# Designing a minibinder against RNA pyrophosphohydrolase

The target is RNA pyrophosphohydrolase from Pseudomonadota. The site considered here is a largely helical surface, bordered by strands and loops, that mixes aromatic, aliphatic and charged side chains.

Target sequence: MIDADGFRPNVGIILTNHQGQLLWARRVGGQDAWQFPQGGINAHESPEQALYRELHEEVGLYPQDVEILACTRGWLRYRLPHRLVRHNSLPLCVGQKQKWFLLRLLSDDARVCLENGGRAEFDDWRWVSYWYPLGKVVAFKRDVYRRALRELSLAHAQLENSNRKELSRG

Starting minibinder, 76 residues: MSDRPDRYRYALIIDNNPDENGRPRQFRITVPPDADDRAINRLFAAALLRVEAELGEDGDYTFFLVDEDDAVDFTL

Co-folded model of the target and the binder:
Amino acid sequence: MIDADGFRPNVGIILTNHQGQLLWARRVGGQDAWQFPQGGINAHESPEQALYRELHEEVGLYPQDVEILACTRGWLRYRLPHRLVRHNSLPLCVGQKQKWFLLRLLSDDARVCLENGGRAEFDDWRWVSYWYPLGKVVAFKRDVYRRALRELSLAHAQLENSNRKELSRG
Amino acid sequence: MSDRPDRYRYALIIDNNPDENGRPRQFRITVPPDADDRAINRLFAAALLRVEAELGEDGDYTFFLVDEDDAVDFTL
């Protein structure tokens, strides 16, 4: 549901593996456009309900496959470039407002599945280092990515410390 | 294929608001070639905190991240 200021509520998904890398996915359509998974919050959904629905639709994972490590506290907003605003749609959507979740993958990464009935959002994915997406994402999303990654970075660093200790004990 | 396709050699961060002389401030972060992912993550987190302390959390910046395959000479 688009709010009074024209922003559509949305969740973003930052999925990390046991090595501290993040899932980075290529949008369908042949434009070599990579992003984190994201999706709209439906009417009467909580952000967490939207998170799990989008996780399954776009990445093929279920709630038992992940652990929520952290969530951004407020809304992070980006505006669409003017050429992407659909001026003949009412109410007018001028951008997105997002809550971002850092998730730990608990299952084997072979469980990631981009084809989950209907229209796939992504056609490829790979693991990347934590800050890699900030330099690669489309410009109008870059400020939201910076703020989300900064806010979630402490929780991610704490996970990396725990994983490092486990590996060094082997 | 490269063993490190997602590693950066440089980060160039440009404050899009010019200083009092009409020049954008720039911050350059060079990643040591043998740094592991954890070291790179800490380096960039620290650099971002430094930039935000100087420009504010609501500052308008542009990031240019250059990996090994996209390296260019900026010393012209």

All structures and changes in binding described here are predictions, with no measurement behind them. Each variant is built on and compared with the parent sequence, meaning the best design up to that point. Substitutions are always in the binder.

## The binder's first helix, third strand and N-terminal loop

The first variant carries p.Asp37Asn, in the first helix. The starting design cannot be placed reliably on the target, so Asp37 has no assignable partners. The substitution is computed to be about neutral and is not kept. Placement remains uncertain, suggesting that removing this negative charge is not enough to settle it.

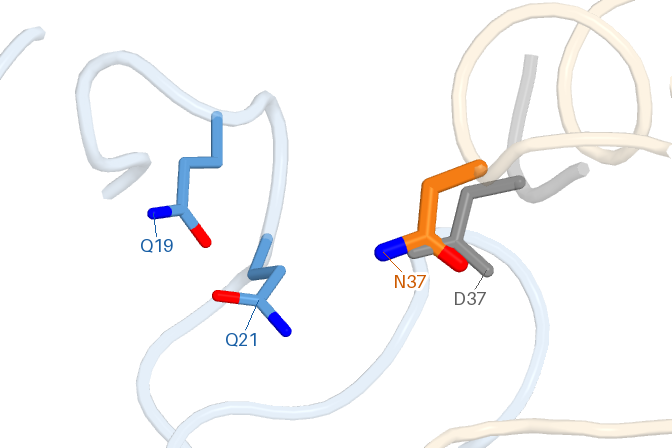
The p.Asp37Asn substitution, with the old side chain in gray, the new one in orange, and target Gln19 and Gln21 in blue. These views use one predicted model apiece and draw its polar contacts as dashes; the description keeps to bonds found in a majority of the models.

Next, p.Tyr8Ser in the N-terminal loop is paired with p.Phe63Tyr in the third strand, neither with known contacts. The pair is computed to be unfavorable. One removes an aromatic ring and the other adds a hydroxyl, but without a dependable complex the cause stays open.

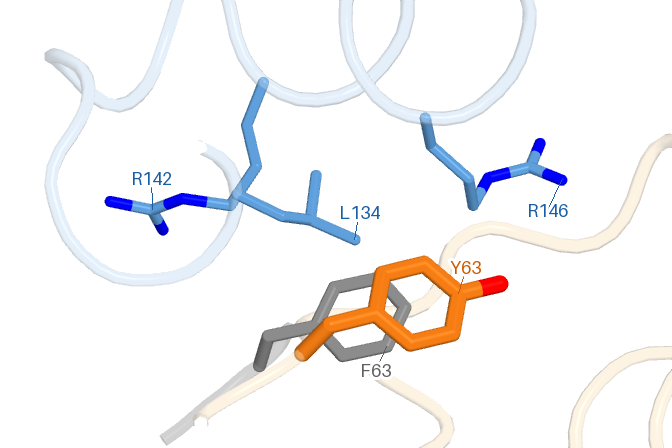
The p.Phe63Tyr substitution with target Leu134, Arg142 and Arg146.

In the helix, p.Asn41Leu and p.Leu48Trp replace two residues whose partners are likewise undefined. The computed effect is unfavorable, and no clear binding mode emerges. Losing a hydrogen-bonding amide or adding a bulky indole could each be responsible.

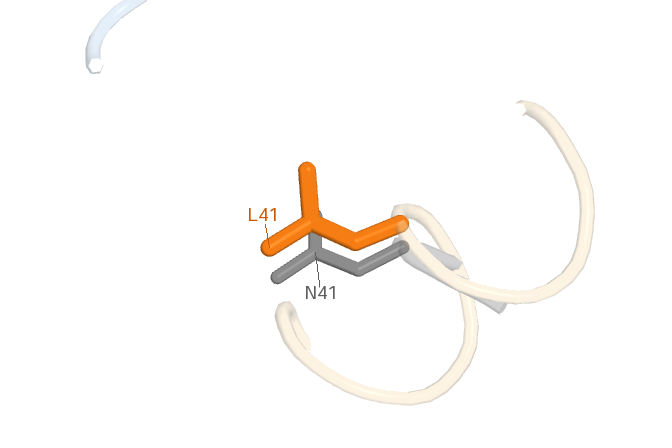
The p.Asn41Leu substitution, with the old binder overlaid on the new pose and no target residue near enough to draw.

Another variant combines p.Asp6Met in the loop with p.Phe63Lys in the strand, again with no starting contacts to consult. It is computed to be unfavorable. Both substitutions make the binder more positive, which may suit an arginine-rich site poorly, though no reliable structure backs that reading.

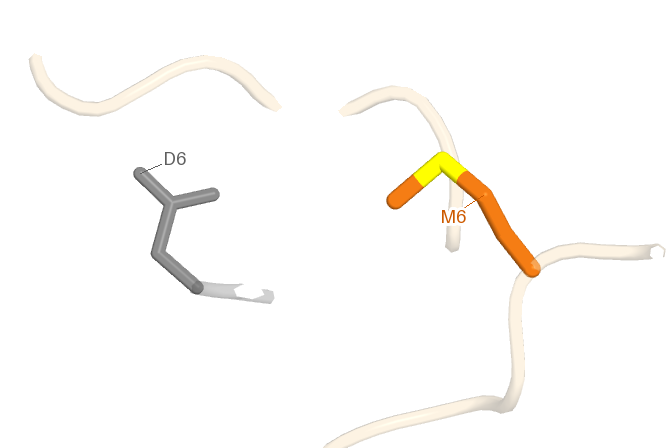
The p.Asp6Met substitution, with the old binder superposed on the new pose and no target residue within drawing range.

On its own, p.Arg38Asn exchanges a long, charged helix residue of undetermined contacts for a short amide. This is computed to be unfavorable. The complex stays unresolved, but evidently removing positive charge is no general recipe.

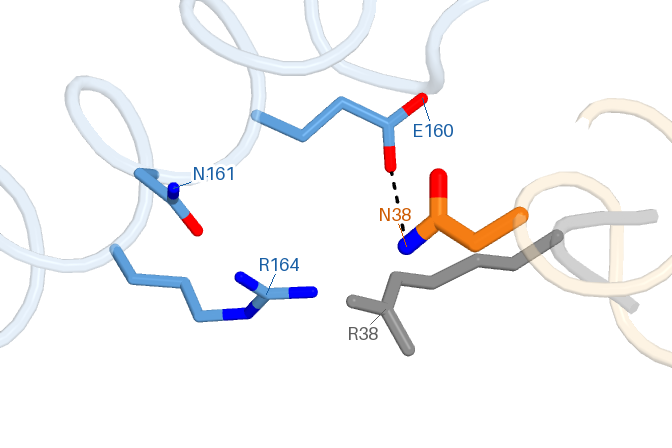
The p.Arg38Asn substitution with target Glu160, Asn161 and Arg164.

Further along the helix, p.Ala45Trp replaces a methyl group, as yet without defined neighbors, with the largest side chain. The prediction is unfavorable. Crowding is a plausible cause, although the binder's position is too uncertain to show it.

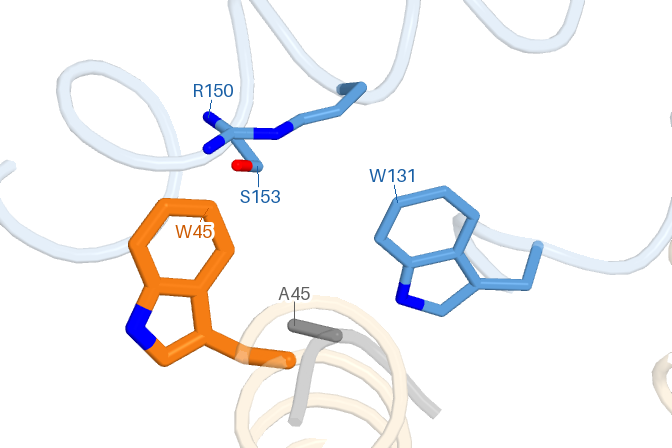
The p.Ala45Trp substitution with target Trp131, Arg150 and Ser153.

Now p.Asp37Asn returns alongside p.Glu52Asp, also in the helix, where neither original residue has established partners. The combination is computed to be favorable and becomes the parent sequence. The binder now takes a well-defined position: Asp52 forms salt bridges with target Arg146 and Arg150, while Asn37 only grazes target Gln19, Gly20, Ser129 and Glu160. Since p.Asp37Asn alone is neutral, the difference points to Asp52, perhaps in cooperation with Asn37. Aspartate keeps the charge on a shorter arm, which may fit the arginine pair better.

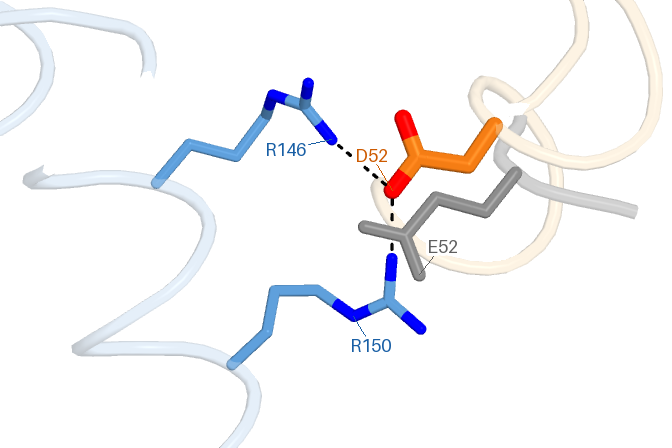
The p.Glu52Asp substitution with target Arg146 and Arg150.

## Around target Tyr132 and Arg146

In this parent sequence, binder Asp6 makes a salt bridge with target Arg126 and rests against target Tyr132. Reversing its charge with p.Asp6Arg is computed to be unfavorable. The defined binding mode disappears, probably because an attraction to Arg126 becomes a repulsion.

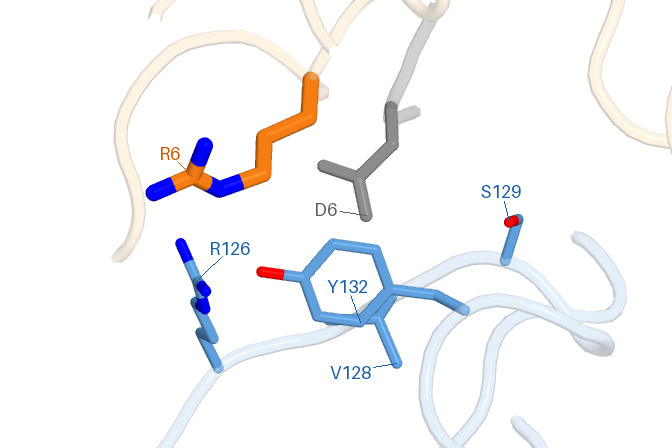
The p.Asp6Arg substitution with target Arg126, Val128, Ser129 and Tyr132.

The next variant joins p.Asp6Gln, at that same salt bridge, to p.Tyr61Glu and p.Phe63Ser in the strand. Tyr61 lies against target Arg146 and hydrogen-bonds to it, while Phe63 covers target Leu134 and Gly135. Together they are computed to be strongly unfavorable, leaving no trustworthy placement. Giving up an ion pair and two packed rings probably costs too much, but the shares cannot be separated.

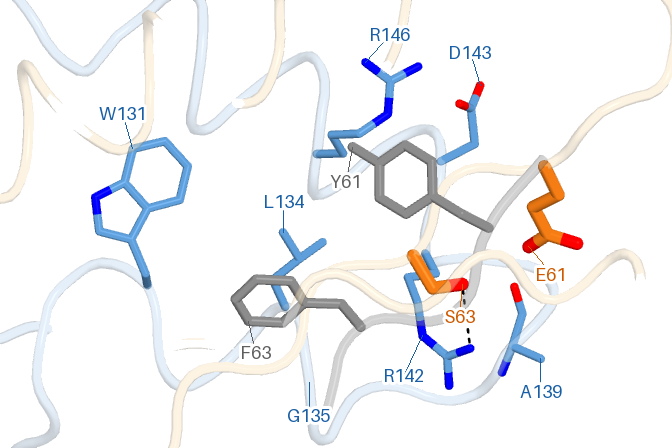
The p.Phe63Ser and p.Tyr61Glu substitutions with target Trp131, Leu134, Gly135, Arg142 and Arg146 among the residues drawn.

With p.Ala45Pro and p.Leu65Tyr, the residues replaced are a helix alanine touching target Trp131 and a strand leucine touching target Tyr132. The computed result is strongly unfavorable, and the binder no longer docks convincingly. Proline is a natural suspect because it lacks the backbone NH that a helix needs, although the tyrosine may contribute.

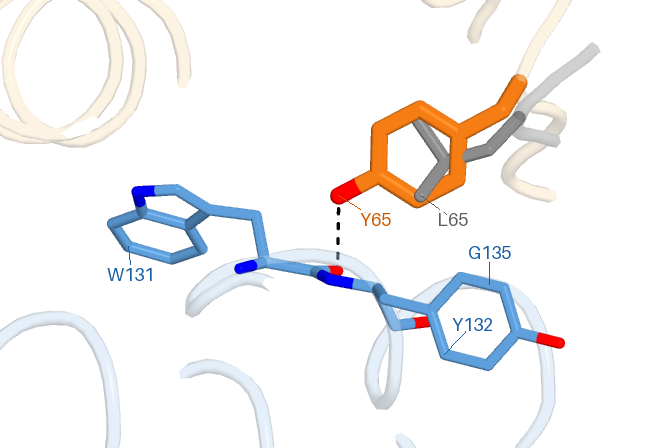
The p.Leu65Tyr substitution with target Trp131, Tyr132 and Gly135.

In the loop before the third strand, p.Gly59Ala alters a glycine that just brushes target Arg146. It is computed to be favorable and is carried forward. The backbone of Ala59 now hydrogen-bonds to Arg146, although binder Tyr8 loses its packing with target Tyr132, as does binder Phe63 with target Gly135. Alanine allows fewer backbone conformations than glycine, so it may help by steadying the loop.

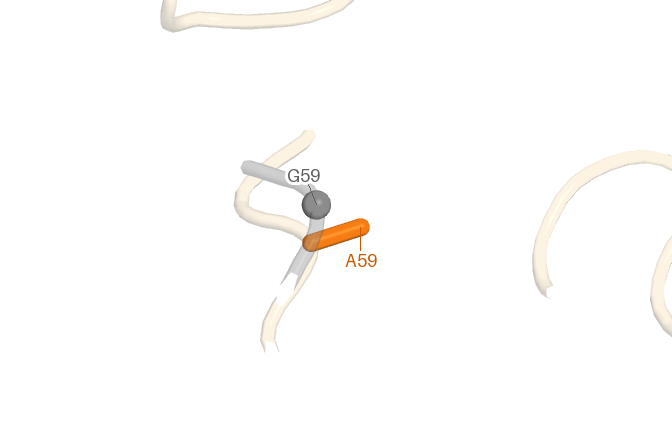
The p.Gly59Ala substitution, with no target residue close enough to be shown.

Two strand substitutions follow, p.Thr62Ser and p.Leu65Trp. Thr62 has only glancing contact with target Arg142, and Leu65 sits against target Tyr132. This pair is computed to be favorable, and both enter the parent sequence. Ser62 remains marginal, whereas Trp65 spreads over target Trp131, Tyr132, Gly135 and Lys136 and hydrogen-bonds to the Tyr132 backbone.

Elsewhere, binder Asp6 pairs with target Arg126, binder Asn37 bonds to the backbone of target Gln19, and binder Tyr8 trades a hydrogen bond to target Ser129 for packing on Tyr132. The indole's broad face and NH donor offer a likely explanation, though neither substitution is tested alone.

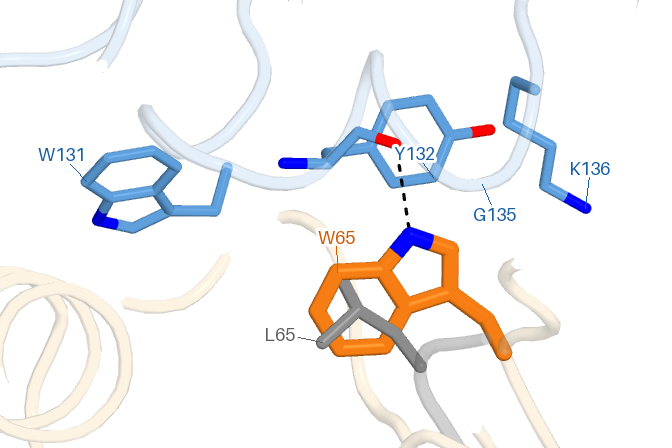
The p.Leu65Trp substitution with target Trp131, Tyr132, Gly135 and Lys136.

## Target Trp131 and the surrounding rim

One variant brings together p.Ala45Arg, p.Leu49Met and p.Phe63Tyr. Beforehand, Ala45 contacts target Trp131, Leu49 scarcely reaches target Arg150, and Phe63 is modelled against target Leu134 and Gly135. The set is computed to be unfavorable. Arg45 keeps Trp131 and adds packing and a hydrogen bond with target Ser153, Met49 stays peripheral, and Tyr63 keeps Leu134 but exchanges Gly135 for target Arg142. These contacts do not readily explain the loss; burying polar groups beside a hydrophobic patch is one possibility.

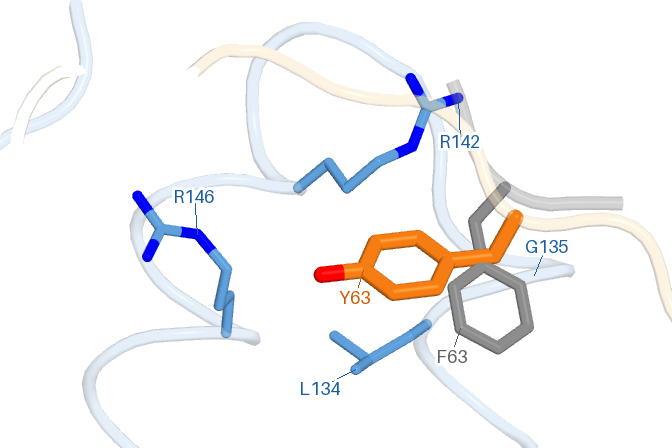
The p.Phe63Tyr substitution with target Leu134, Gly135, Arg142 and Arg146.

Next come p.Arg38Asp, p.Phe44Tyr and p.Ala59Ser. Arg38 hydrogen-bonds to target Asn161 and lies along target Glu160 and Arg164, despite sharing the latter's charge. Phe44 leans on target Trp131, and Ala59 here only skims target Asp143 and Arg146. Computation rates the variant strongly unfavorable, with no dependable pose. Asp38 might be repelled by Glu160, and the earlier p.Arg38Asn result also hints that arginine is useful here, but either added hydroxyl could matter too.

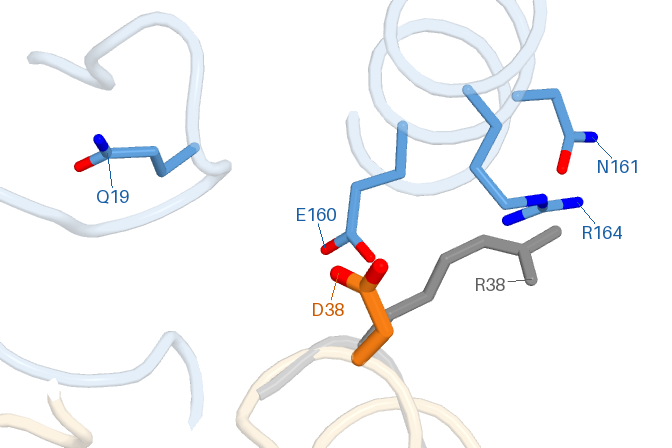
The p.Arg38Asp substitution with target Gln19, Glu160, Asn161 and Arg164.

The substitutions p.Tyr8His, p.Asn37His and p.Leu48Glu span the interface. Tyr8 meets target Tyr132, Asn37 bonds to the backbone of target Gln19, and Leu48 nestles against target Trp131. Their joint effect is computed to be strongly unfavorable, and the binder's placement becomes uncertain. A carboxylate in leucine's hydrophobic seat would be costly to desolvate, though the histidines cannot be excluded.

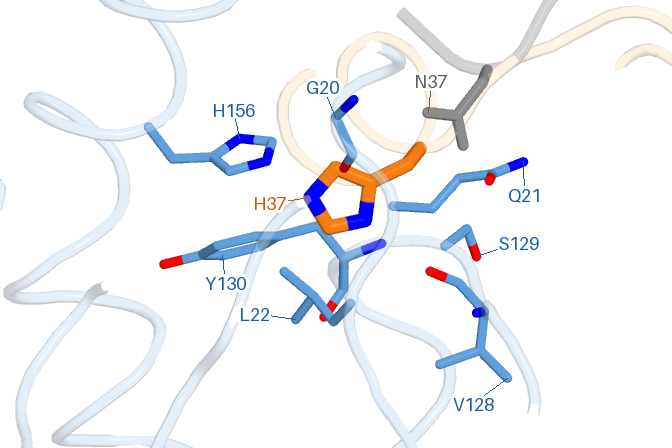
The p.Asn37His substitution, with the variant overlaid on the earlier design's pose and target residues including Gly20, Gln21, Ser129, Tyr130 and His156.

Another variant carries p.Pro5Glu, p.Ile40Arg and p.Tyr61Ile. Loop residue Pro5 touches target Gln21 and Val128, and helix residue Ile40 has no consistent partner. Tyr61 rests on target Arg146 while its backbone bonds to target Arg142. The variant is computed to be favorable, so all three are kept.

Glu5 hydrogen-bonds to both the backbone and side chain of target Ser129 and packs against it and target Tyr132. Arg40 just reaches Ser129, and Ile61 retains the Arg146 packing. Binder Tyr8 gains packing and a hydrogen bond with target Lys136, and binder Leu48 reaches target Leu134. In exchange, binder Asp6 loses its salt bridge to target Arg126, and binder Glu57 its salt bridge and backbone bond to target Arg147. Better anchoring of the N-terminal loop may outweigh those losses, but no single substitution can be credited.

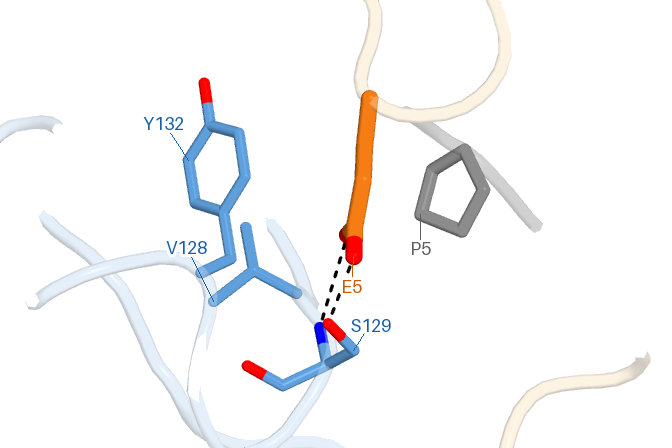
The p.Pro5Glu substitution, with the old binder overlaid on the new pose beside target Val128, Ser129 and Tyr132.

## The interface as a whole

That variant is the best design overall, and its predicted binding is far more favorable than that of the start. It carries p.Pro5Glu, p.Asp37Asn, p.Ile40Arg, p.Glu52Asp, p.Gly59Ala, p.Tyr61Ile, p.Thr62Ser and p.Leu65Trp.

Final sequence: MSDREDRYRYALIIDNNPDENGRPRQFRITVPPDADNRARNRLFAAALLRVDAELGEDADISFFWVDEDDAVDFTL

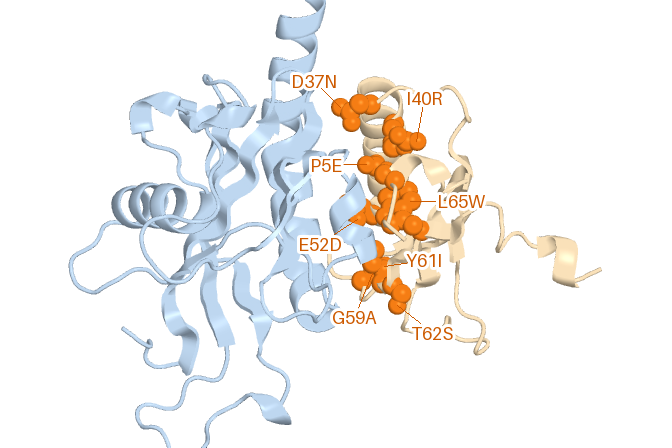
The whole final complex, with the target in pale blue, the binder in pale orange and side chains that differ from the start as orange spheres.

The predictions favor a hydrophobic center over target Trp131, Tyr132, Leu134 and Gly135. The binder supplies it with Phe44, a small Ala45 and Leu48 from the helix, and with aromatic Phe63 and Trp65 from the strand.

Beside this center, they favor acidic side chains facing the target's arginines: binder Asp52 pairs with Arg146 and Arg150, and binder Asp58 with Arg147. Binder Ile61 and the backbone of Ala59, which is preferred to glycine, also engage Arg146. In the N-terminal loop, binder Asp3 pairs with target Arg126 and Lys136, supported by hydrogen bonds and packing from binder Glu5 and Tyr8. The helix adds polar anchors, with Asn37 bonding to target Gln19, Asn41 to target Gly20, Tyr130, Trp131 and Glu160, and Arg38 to target Asn161.

On the binder, single substitutions argue against arginine at position 6, asparagine at 38 and tryptophan at 45. With less certainty, since they are tried only in combinations, the predictions also disfavor proline or arginine at 45, charge or extra bulk at 48, more polar replacements for Phe63, and giving up Tyr8 or Asn41.